# A minibinder against a bacterial THEM4 thioesterase

The target is a bacterial protein annotated as acyl-coenzyme A thioesterase THEM4, and the binder is a minibinder of 78 residues.

Target sequence: MDTLNQLRSLHHGDCVVCGDSHEHGLKLQFRVTNPHEVSASFDCDEAFQGYANMLHGGVISGLLDGAMTNCLFAQGHVAVTGELRVKFRHPVATASRATIRAWIVENRPPYYLLNAELTQEGQLKAKAEGKFIERPAA

Starting binder sequence: NDPEEVVRLYREKYLDVMSGVSYGKIAIISADQSDDRIRLKIRVTPKDPNLGPEQVYVIVAKKVDGEWKIEYVRVLRN

The two are predicted to dock like this:
Amino acid sequence: MDTLNQLRSLHHGDCVVCGDSHEHGLKLQFRVTNPHEVSASFDCDEAFQGYANMLHGGVISGLLDGAMTNCLFAQGHVAVTGELRVKFRHPVATASRATIRAWIVENRPPYYLLNAELTQEGQLKAKAEGKFIERPAA
Amino acid sequence: NDPEEVVRLYREKYLDVMSGVSYGKIAIISADQSDDRIRLKIRVTPKDPNLGPEQVYVIVAKKVDGEWKIEYVRVLRN
Repeated sequence: MDTLNQLRSLHHGDCVVCGDSHEHGLKLQFRVTNPHEVSASFDCDEAFQGYANMLHGGVISGLLDGAMTNCLFAQGHVAVTGELRVKFRHPVATASRATIRAWIVENRPPYYLLNAELTQEGQLKAKAEGKFIERPAA
Repeated sequence: NDPEEVVRLYREKYLDVMSGVSYGKIAIISADQSDDRIRLKIRVTPKDPNLGPEQVYVIVAKKVDGEWKIEYVRVLRN
């Protein structure tokens, strides 16, 4: 089992975004696509809508945060979100597939700066910046 | 040599831990070294060009007890 999936399974097994065992979760599976970058596809089911035919802004924010968290898992880091800033550029349509990407901008333990983007049909729909803090060992 | 040792540490700590690694090559663009600190600019080229363009990173390392340790890595893309 690779580092990303090992840490995700250990720390986020029941996570609403990426947990495998969450009955009502989004079940996103992120994969490494470039150095310091992960990606996943998401089927924007109408069950996750806010306004009619539009993905809920909170769900979009959760997808972006989950992507950045999983990017850190891929680097062997278990960290918590300290700050999340989301810009909603265009509505995200339901009944369509979205791509979520996240990458590390600065890796300076115990602090991490990440960016994430959601695209749909090749168009940037939302983006985020996240500041993360490494979880101390218990 | 010290720049190549820092690249080895970077690969080991930041790239080898990533399953399904897509990088093709790591090239040192520049290295600025003092007695206890080295600043590298590196270019990392994806193995699959469809995954995106090559990216430039800054690595700063500090020498602690005779060993190089990476202090931080930062994306340096225009």

The starting design meets the target in two adjoining regions. In one, the binder's first helix, the loop after it and part of its sheet gather around target P35 and H36. Binder Y10 and Y57 form hydrogen bonds here, L15 and V44 rest on the proline, and M18 reaches across to target A74 and Q75. In the other, the binder's fourth strand runs alongside target V105 to R108, with binder V73 and V75 pairing backbone to backbone with the target strand.

All structures and effects on binding described here come from computational prediction, and none has been measured. Each step makes one mutation in the running best, initially the starting design, and is judged against it.

## Step 1: Y10W

Binder Y10, in the first helix, lies against target H36 and forms a hydrogen bond with it. Replacing it with tryptophan is predicted to diminish binding sharply, and the starting design remains the running best.

The variant cannot be placed on the target with confidence, so its contacts are unknown. Tryptophan is bulkier and lacks the hydroxyl at the tip of the ring, and it probably cannot reproduce the way tyrosine meets the histidine.

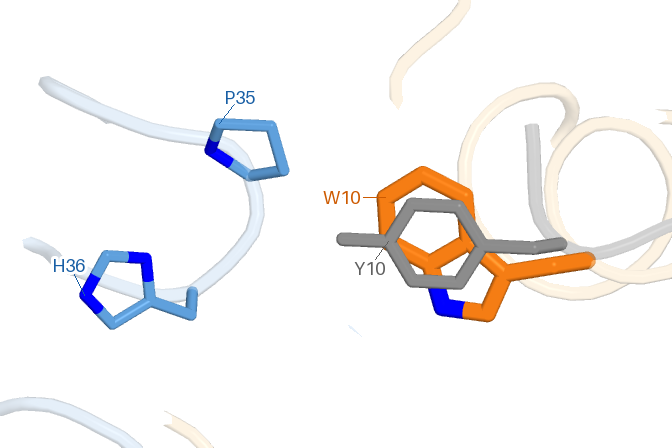
Y10W beside target P35 and H36, with the old side chain in gray, the new one in orange and target residues in blue. The close-ups each come from a single predicted structure, whose polar contacts are dashed; a bond that most other predictions lack is treated as absent in the text.

## Step 2: L51V

Loop residue L51 of the binder touches target T33, and its backbone forms a hydrogen bond with target N34. With valine in its place, the predicted effect is positive, and L51V is carried forward.

V51 only grazes T33 and N34, so new contacts at this position do not explain the gain. A shorter side chain may let the loop or its neighbors settle more comfortably.

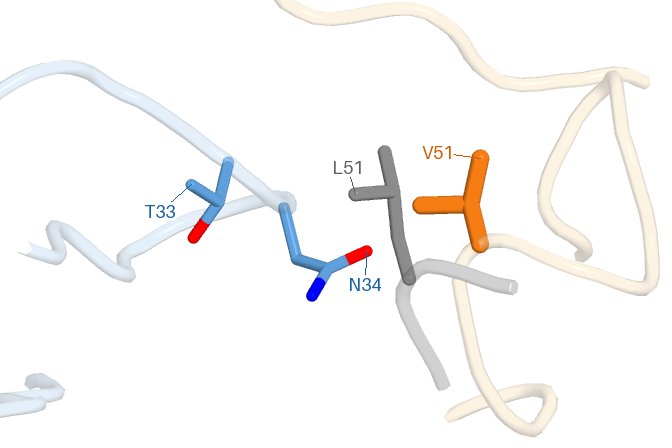
L51V with target T33 and N34.

## Step 3: Y72W

On the binder's fourth strand, Y72 rests against target R108. The mutation to tryptophan is predicted to diminish binding and is not kept.

W72 still lies on R108, and binder V21 picks up a contact with target V32. Both aromatic rings can pack against an arginine, and the contacts leave the decline unexplained. Tyrosine may simply fit the space better.

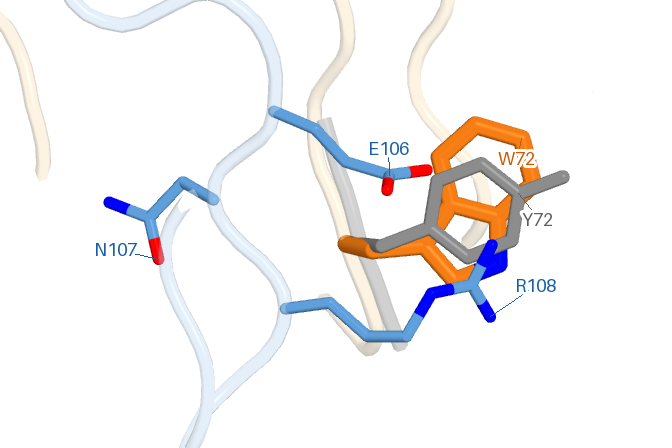
Y72W alongside target E106, N107 and R108.

## Step 4: Y23F

Binder Y23 sits in a loop and has no consistent contact with the target. Phenylalanine removes only its hydroxyl. The predicted effect is strongly negative, and the L51V design stays the running best.

F23 moves against target N34 and P35, and binder V44 and Y57 also gain contact with P35. Meanwhile, binder V21 leaves P35, M18 leaves target A74, and Y14 loses its backbone hydrogen bond with target Q75. The more hydrophobic ring appears to take over the proline surface at the expense of a better arrangement.

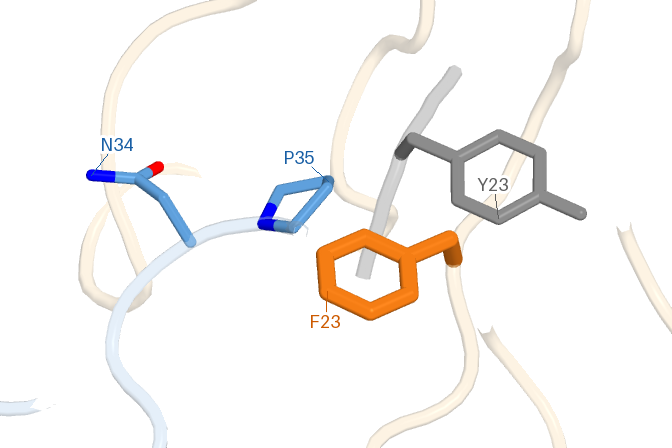
Y23F next to target N34 and P35.

## Step 5: M18S

From the loop after the first helix, binder M18 packs against target V32, H36, A74 and Q75. Shortening it to serine is predicted to diminish binding greatly, so methionine stays.

S18 retains just a faint contact with V32. Binder Y23 moves onto target N34 and P35, while V17 and V21 lose their packing on Q75 and P35, respectively. Y14 trades its hydrogen bond with Q75 for packing. A long, flexible, nonpolar side chain seems necessary to span the space between these target segments.

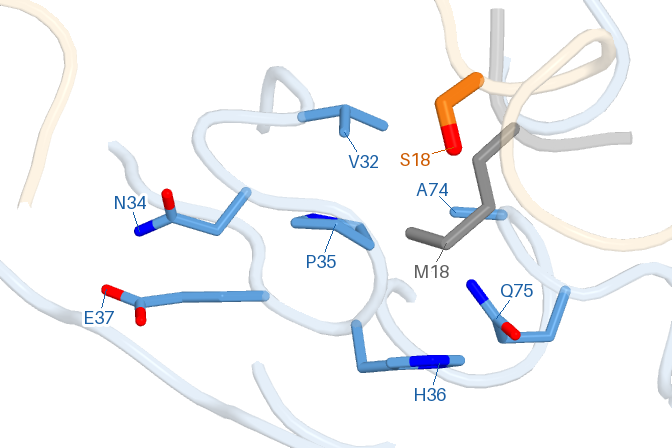
M18S among target V32, P35, H36, A74 and Q75.

## Step 6: P53T

Binder P53 is a loop residue with no lasting contact with the target. Threonine here is predicted to boost binding, and the running best now carries L51V and P53T.

T53 makes no persistent contact in this model either, but binder V21 gains packing against target V32. The benefit is probably indirect. Proline restricts the backbone and has no amide hydrogen to donate, so replacing it may give the loop a more suitable shape.

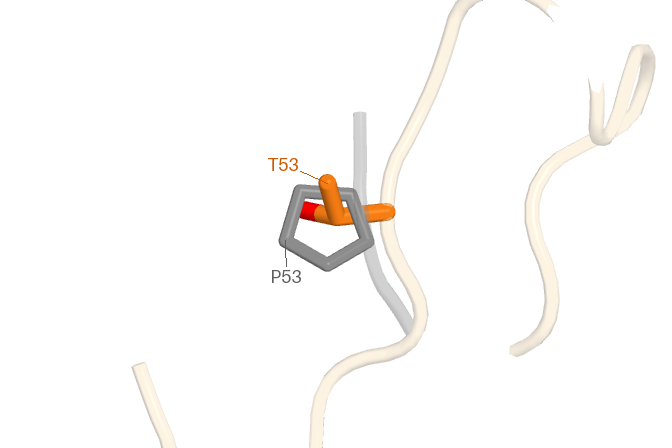
P53T, with no target residue near enough to be drawn.

## Step 7: M18S with T53 present

In the new running best, binder M18 still bridges target V32, H36, A74 and Q75, and it is again changed to serine. The predicted effect is strongly negative, and the mutation is discarded.

This time S18 touches V32 and forms hydrogen bonds with Q75 and the backbone of A74. Binder T53 also gains a backbone hydrogen bond with target N34. These bonds apparently cannot replace the methionine's bulk, and serine fails to reach H36 in either background. Polar groups must give up water to pair at an interface, so an added hydrogen bond often yields little net gain.

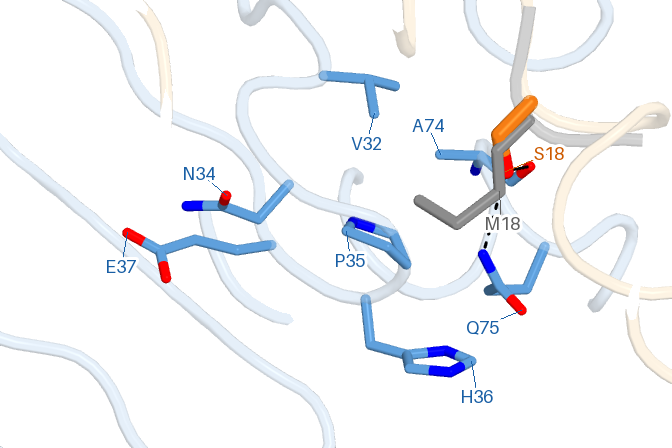
M18S in the T53 background, surrounded by target V32, P35, H36, A74 and Q75.

## Step 8: Y10H

Binder Y10, which packs and hydrogen bonds with target H36, is now changed to histidine. A large loss of binding is predicted, and the running best is unchanged.

As with tryptophan, the model finds no reliable placement for the binder. Histidine is aromatic and can form hydrogen bonds, but its reach is shorter. The two substitutions together suggest that the site depends on the particular length and shape of tyrosine.

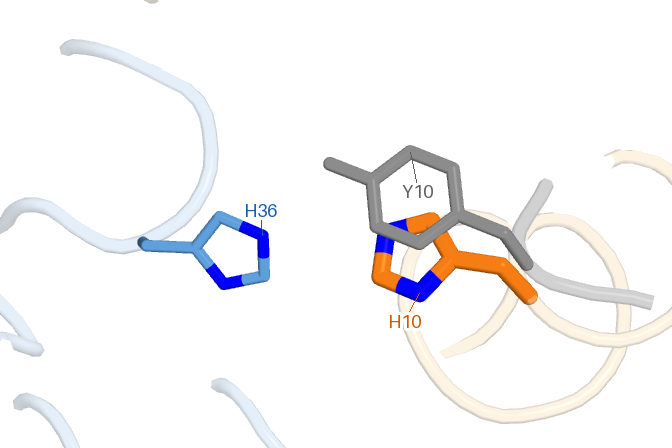
Y10H facing target H36.

## Step 9: Y57R

Y57, on the binder's third strand, lies against target H36 and forms a hydrogen bond with the backbone of target P35. Arginine at this position is predicted to diminish binding severely and is not retained.

The position of the variant on the target is too uncertain for contacts to be assigned. Arginine can donate hydrogen bonds, but it probably cannot stand in for a rigid ring that both covers H36 and aims a hydroxyl at the backbone.

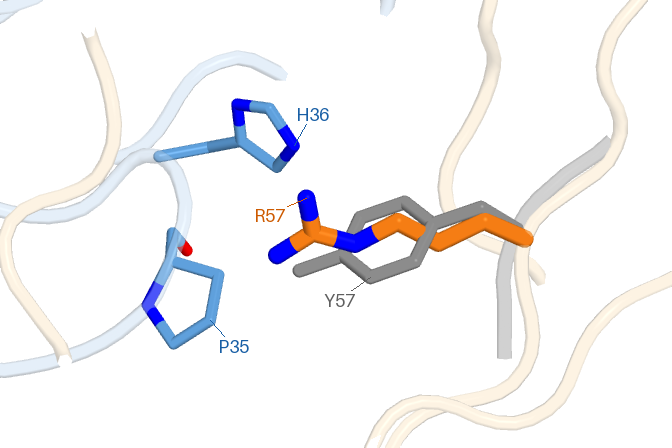
Y57R near target P35 and H36, with the variant laid onto the earlier design's pose.

## Step 10: V75N

Binder V75, on the fourth strand, pairs with the backbone of target V105 and also packs against that residue. The predicted effect of asparagine is positive, and V75N joins L51V and P53T in the running best.

N75 preserves both interactions, while neighboring binder R74 stops packing on target E106. These changes offer no clear reason for the improvement. They do show that the modelled strand pairing, which uses main-chain atoms, can accommodate a polar side chain here.

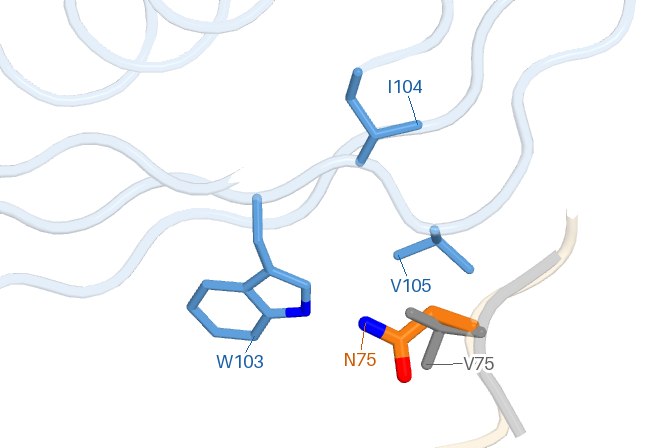
V75N beside target W103, I104 and V105.

## Step 11: Y23F with T53 and N75 present

Binder Y23, still without a stable target contact, is changed to phenylalanine in the updated design. This is predicted to diminish binding, though less steeply than before, and tyrosine is kept.

F23 again settles on target N34 and P35. Binder Y14, V44 and Q55 gain contacts with target H36, P35 and N34, respectively, but V21 leaves P35, M18 leaves Q75, and the hydrogen bond between Y14 and Q75 disappears. The recurring pattern supports the idea that this ring competes with more useful contacts.

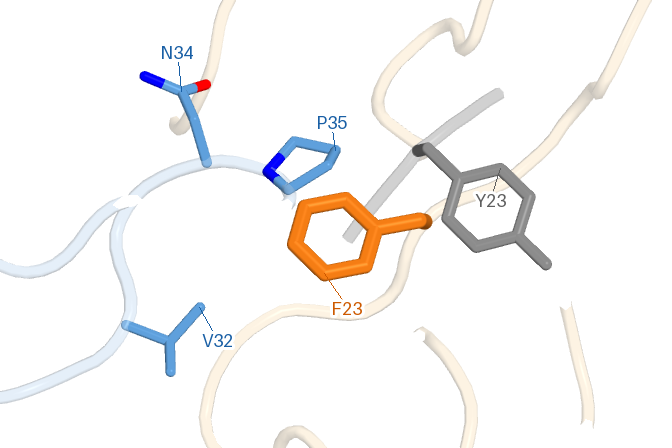
Y23F in the updated design, with target V32, N34 and P35.

## Step 12: D16S

Binder D16 lies in the loop after the first helix and does not regularly touch the target. With serine, predicted binding is essentially unchanged, and the running best keeps its aspartate.

S16 also stays clear of the target, although binder Y57 gains packing on target P35. The negative charge at position 16 seems to contribute little.

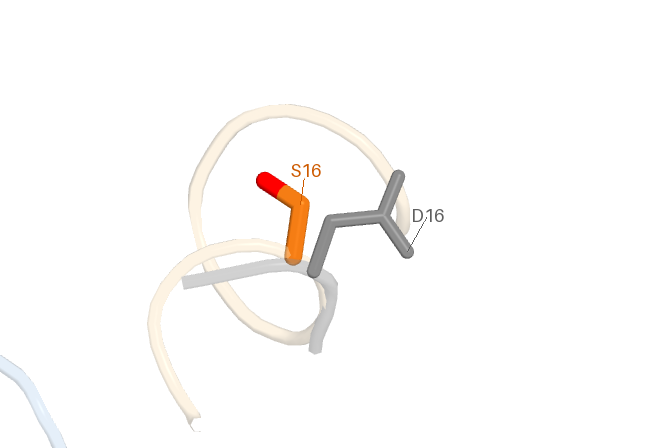
D16S, with no target residue close enough to appear.

## Step 13: Y72K

Binder Y72, resting on target R108, is replaced by lysine. The predicted effect is negative, and the mutation is dropped.

K72 packs against target E106 and R108 and forms a salt bridge with E106. It also brings a positive charge close to R108, and that repulsion may offset the attraction. Since uncharged tryptophan also fares worse, the specific fit of tyrosine probably matters as well.

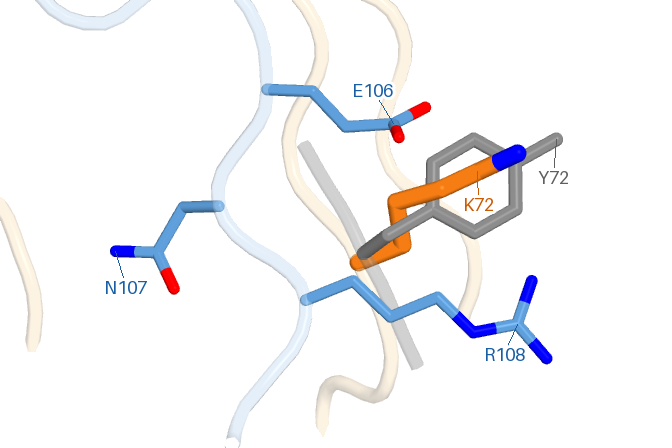
Y72K with target E106, N107 and R108.

## Step 14: Y14W

In the first helix, binder Y14 touches target N107 and has a backbone hydrogen bond with target Q75. Tryptophan is predicted to diminish binding, leaving the running best as it is.

W14 maintains both contacts, and binder Y57 gains packing on target P35. Along the paired strands, however, binder R74 loses its salt bridge with target E106 and merely packs against it. The larger ring may nudge the strands out of their preferred alignment.

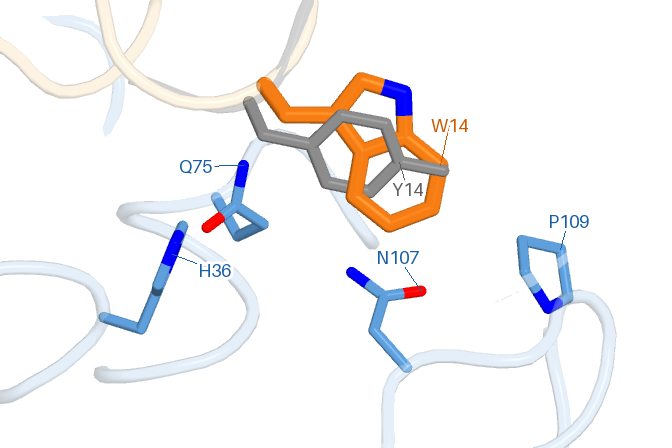
Y14W among target H36, Q75, N107 and P109.

## Step 15: V17A

Binder loop residue V17 has a backbone hydrogen bond with target T3. Trimming it to alanine has a strongly negative predicted effect, so valine remains.

A17 hardly reaches T3. Binder Y14 loses its contacts with target Q75 and N107 and shifts onto H36, which binder M18 no longer touches. Packing gained by binder Y57 and R74 does not compensate. The branched valine probably braces the loop, positioning both its own backbone and its neighbors.

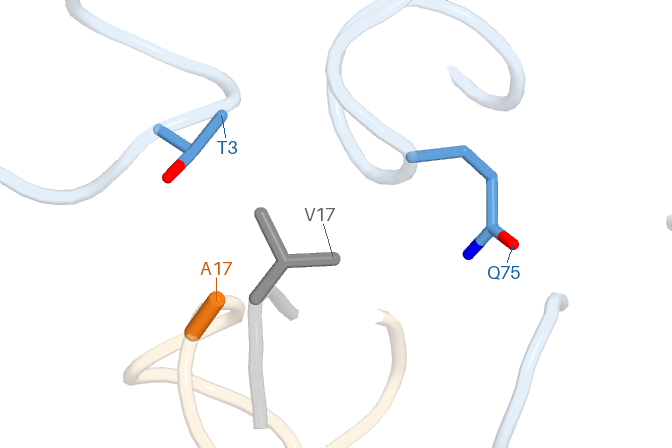
V17A near target T3 and Q75.

## Step 16: K13T

Binder K13, in the first helix, just brushes target Q75. The change to threonine is predicted to diminish binding and is not adopted.

T13 is equally marginal to the interface, and the only new contact is packing between binder R74 and target E106. The contacts do not account for the loss, though threonine's weaker preference for helices could contribute.

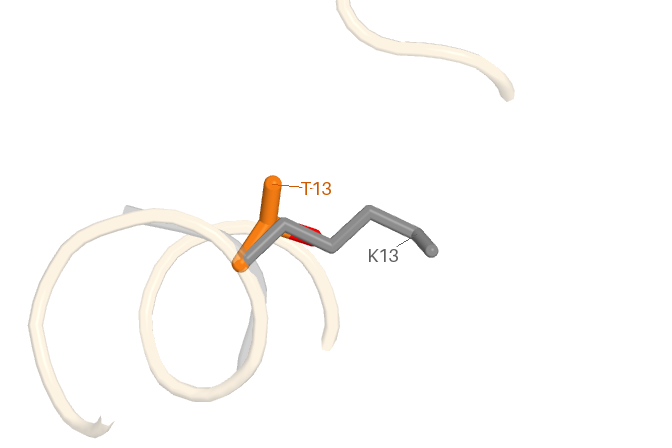
K13T, with no target residue within drawing range.

## The final design

The best design overall is the one from step 10, carrying L51V, P53T and V75N. It is predicted to bind far better than the start, and its interface is modelled with confidence.

Final binder sequence: NDPEEVVRLYREKYLDVMSGVSYGKIAIISADQSDDRIRLKIRVTPKDPNVGTEQVYVIVAKKVDGEWKIEYVRNLRN

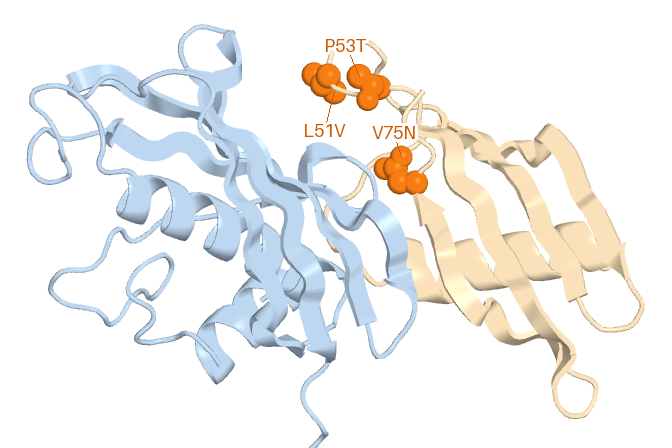
The final complex, with the target in pale blue, the binder in pale orange and the side chains that differ from the start as orange spheres.

## What this target wants from a binder

The predictions favor a close fit around target P35 and H36. Tyrosines at binder positions 10 and 57 supply both rings and hydrogen bonds, while the nonpolar L15 and V21 cover the proline. Position 18 calls for a long hydrophobic side chain such as methionine to connect this patch with target A74 and Q75. V17 and Y14 appear to keep that region aligned.

They also favor backbone pairing of binder positions 73 and 75 with target N107 and V105. In the final model, binder Y72 rests on target R108, and salt bridges join binder E71 to R108 and binder R74 to target E106.

The predicted gains come from the margins, with valine at binder position 51, threonine at 53 and asparagine at 75, while position 16 tolerates serine. The changes to avoid, on this evidence, are shrinking V17 or M18, replacing the interface tyrosines with other rings or positive side chains, removing the hydroxyl of Y23, and putting threonine at helix position 13.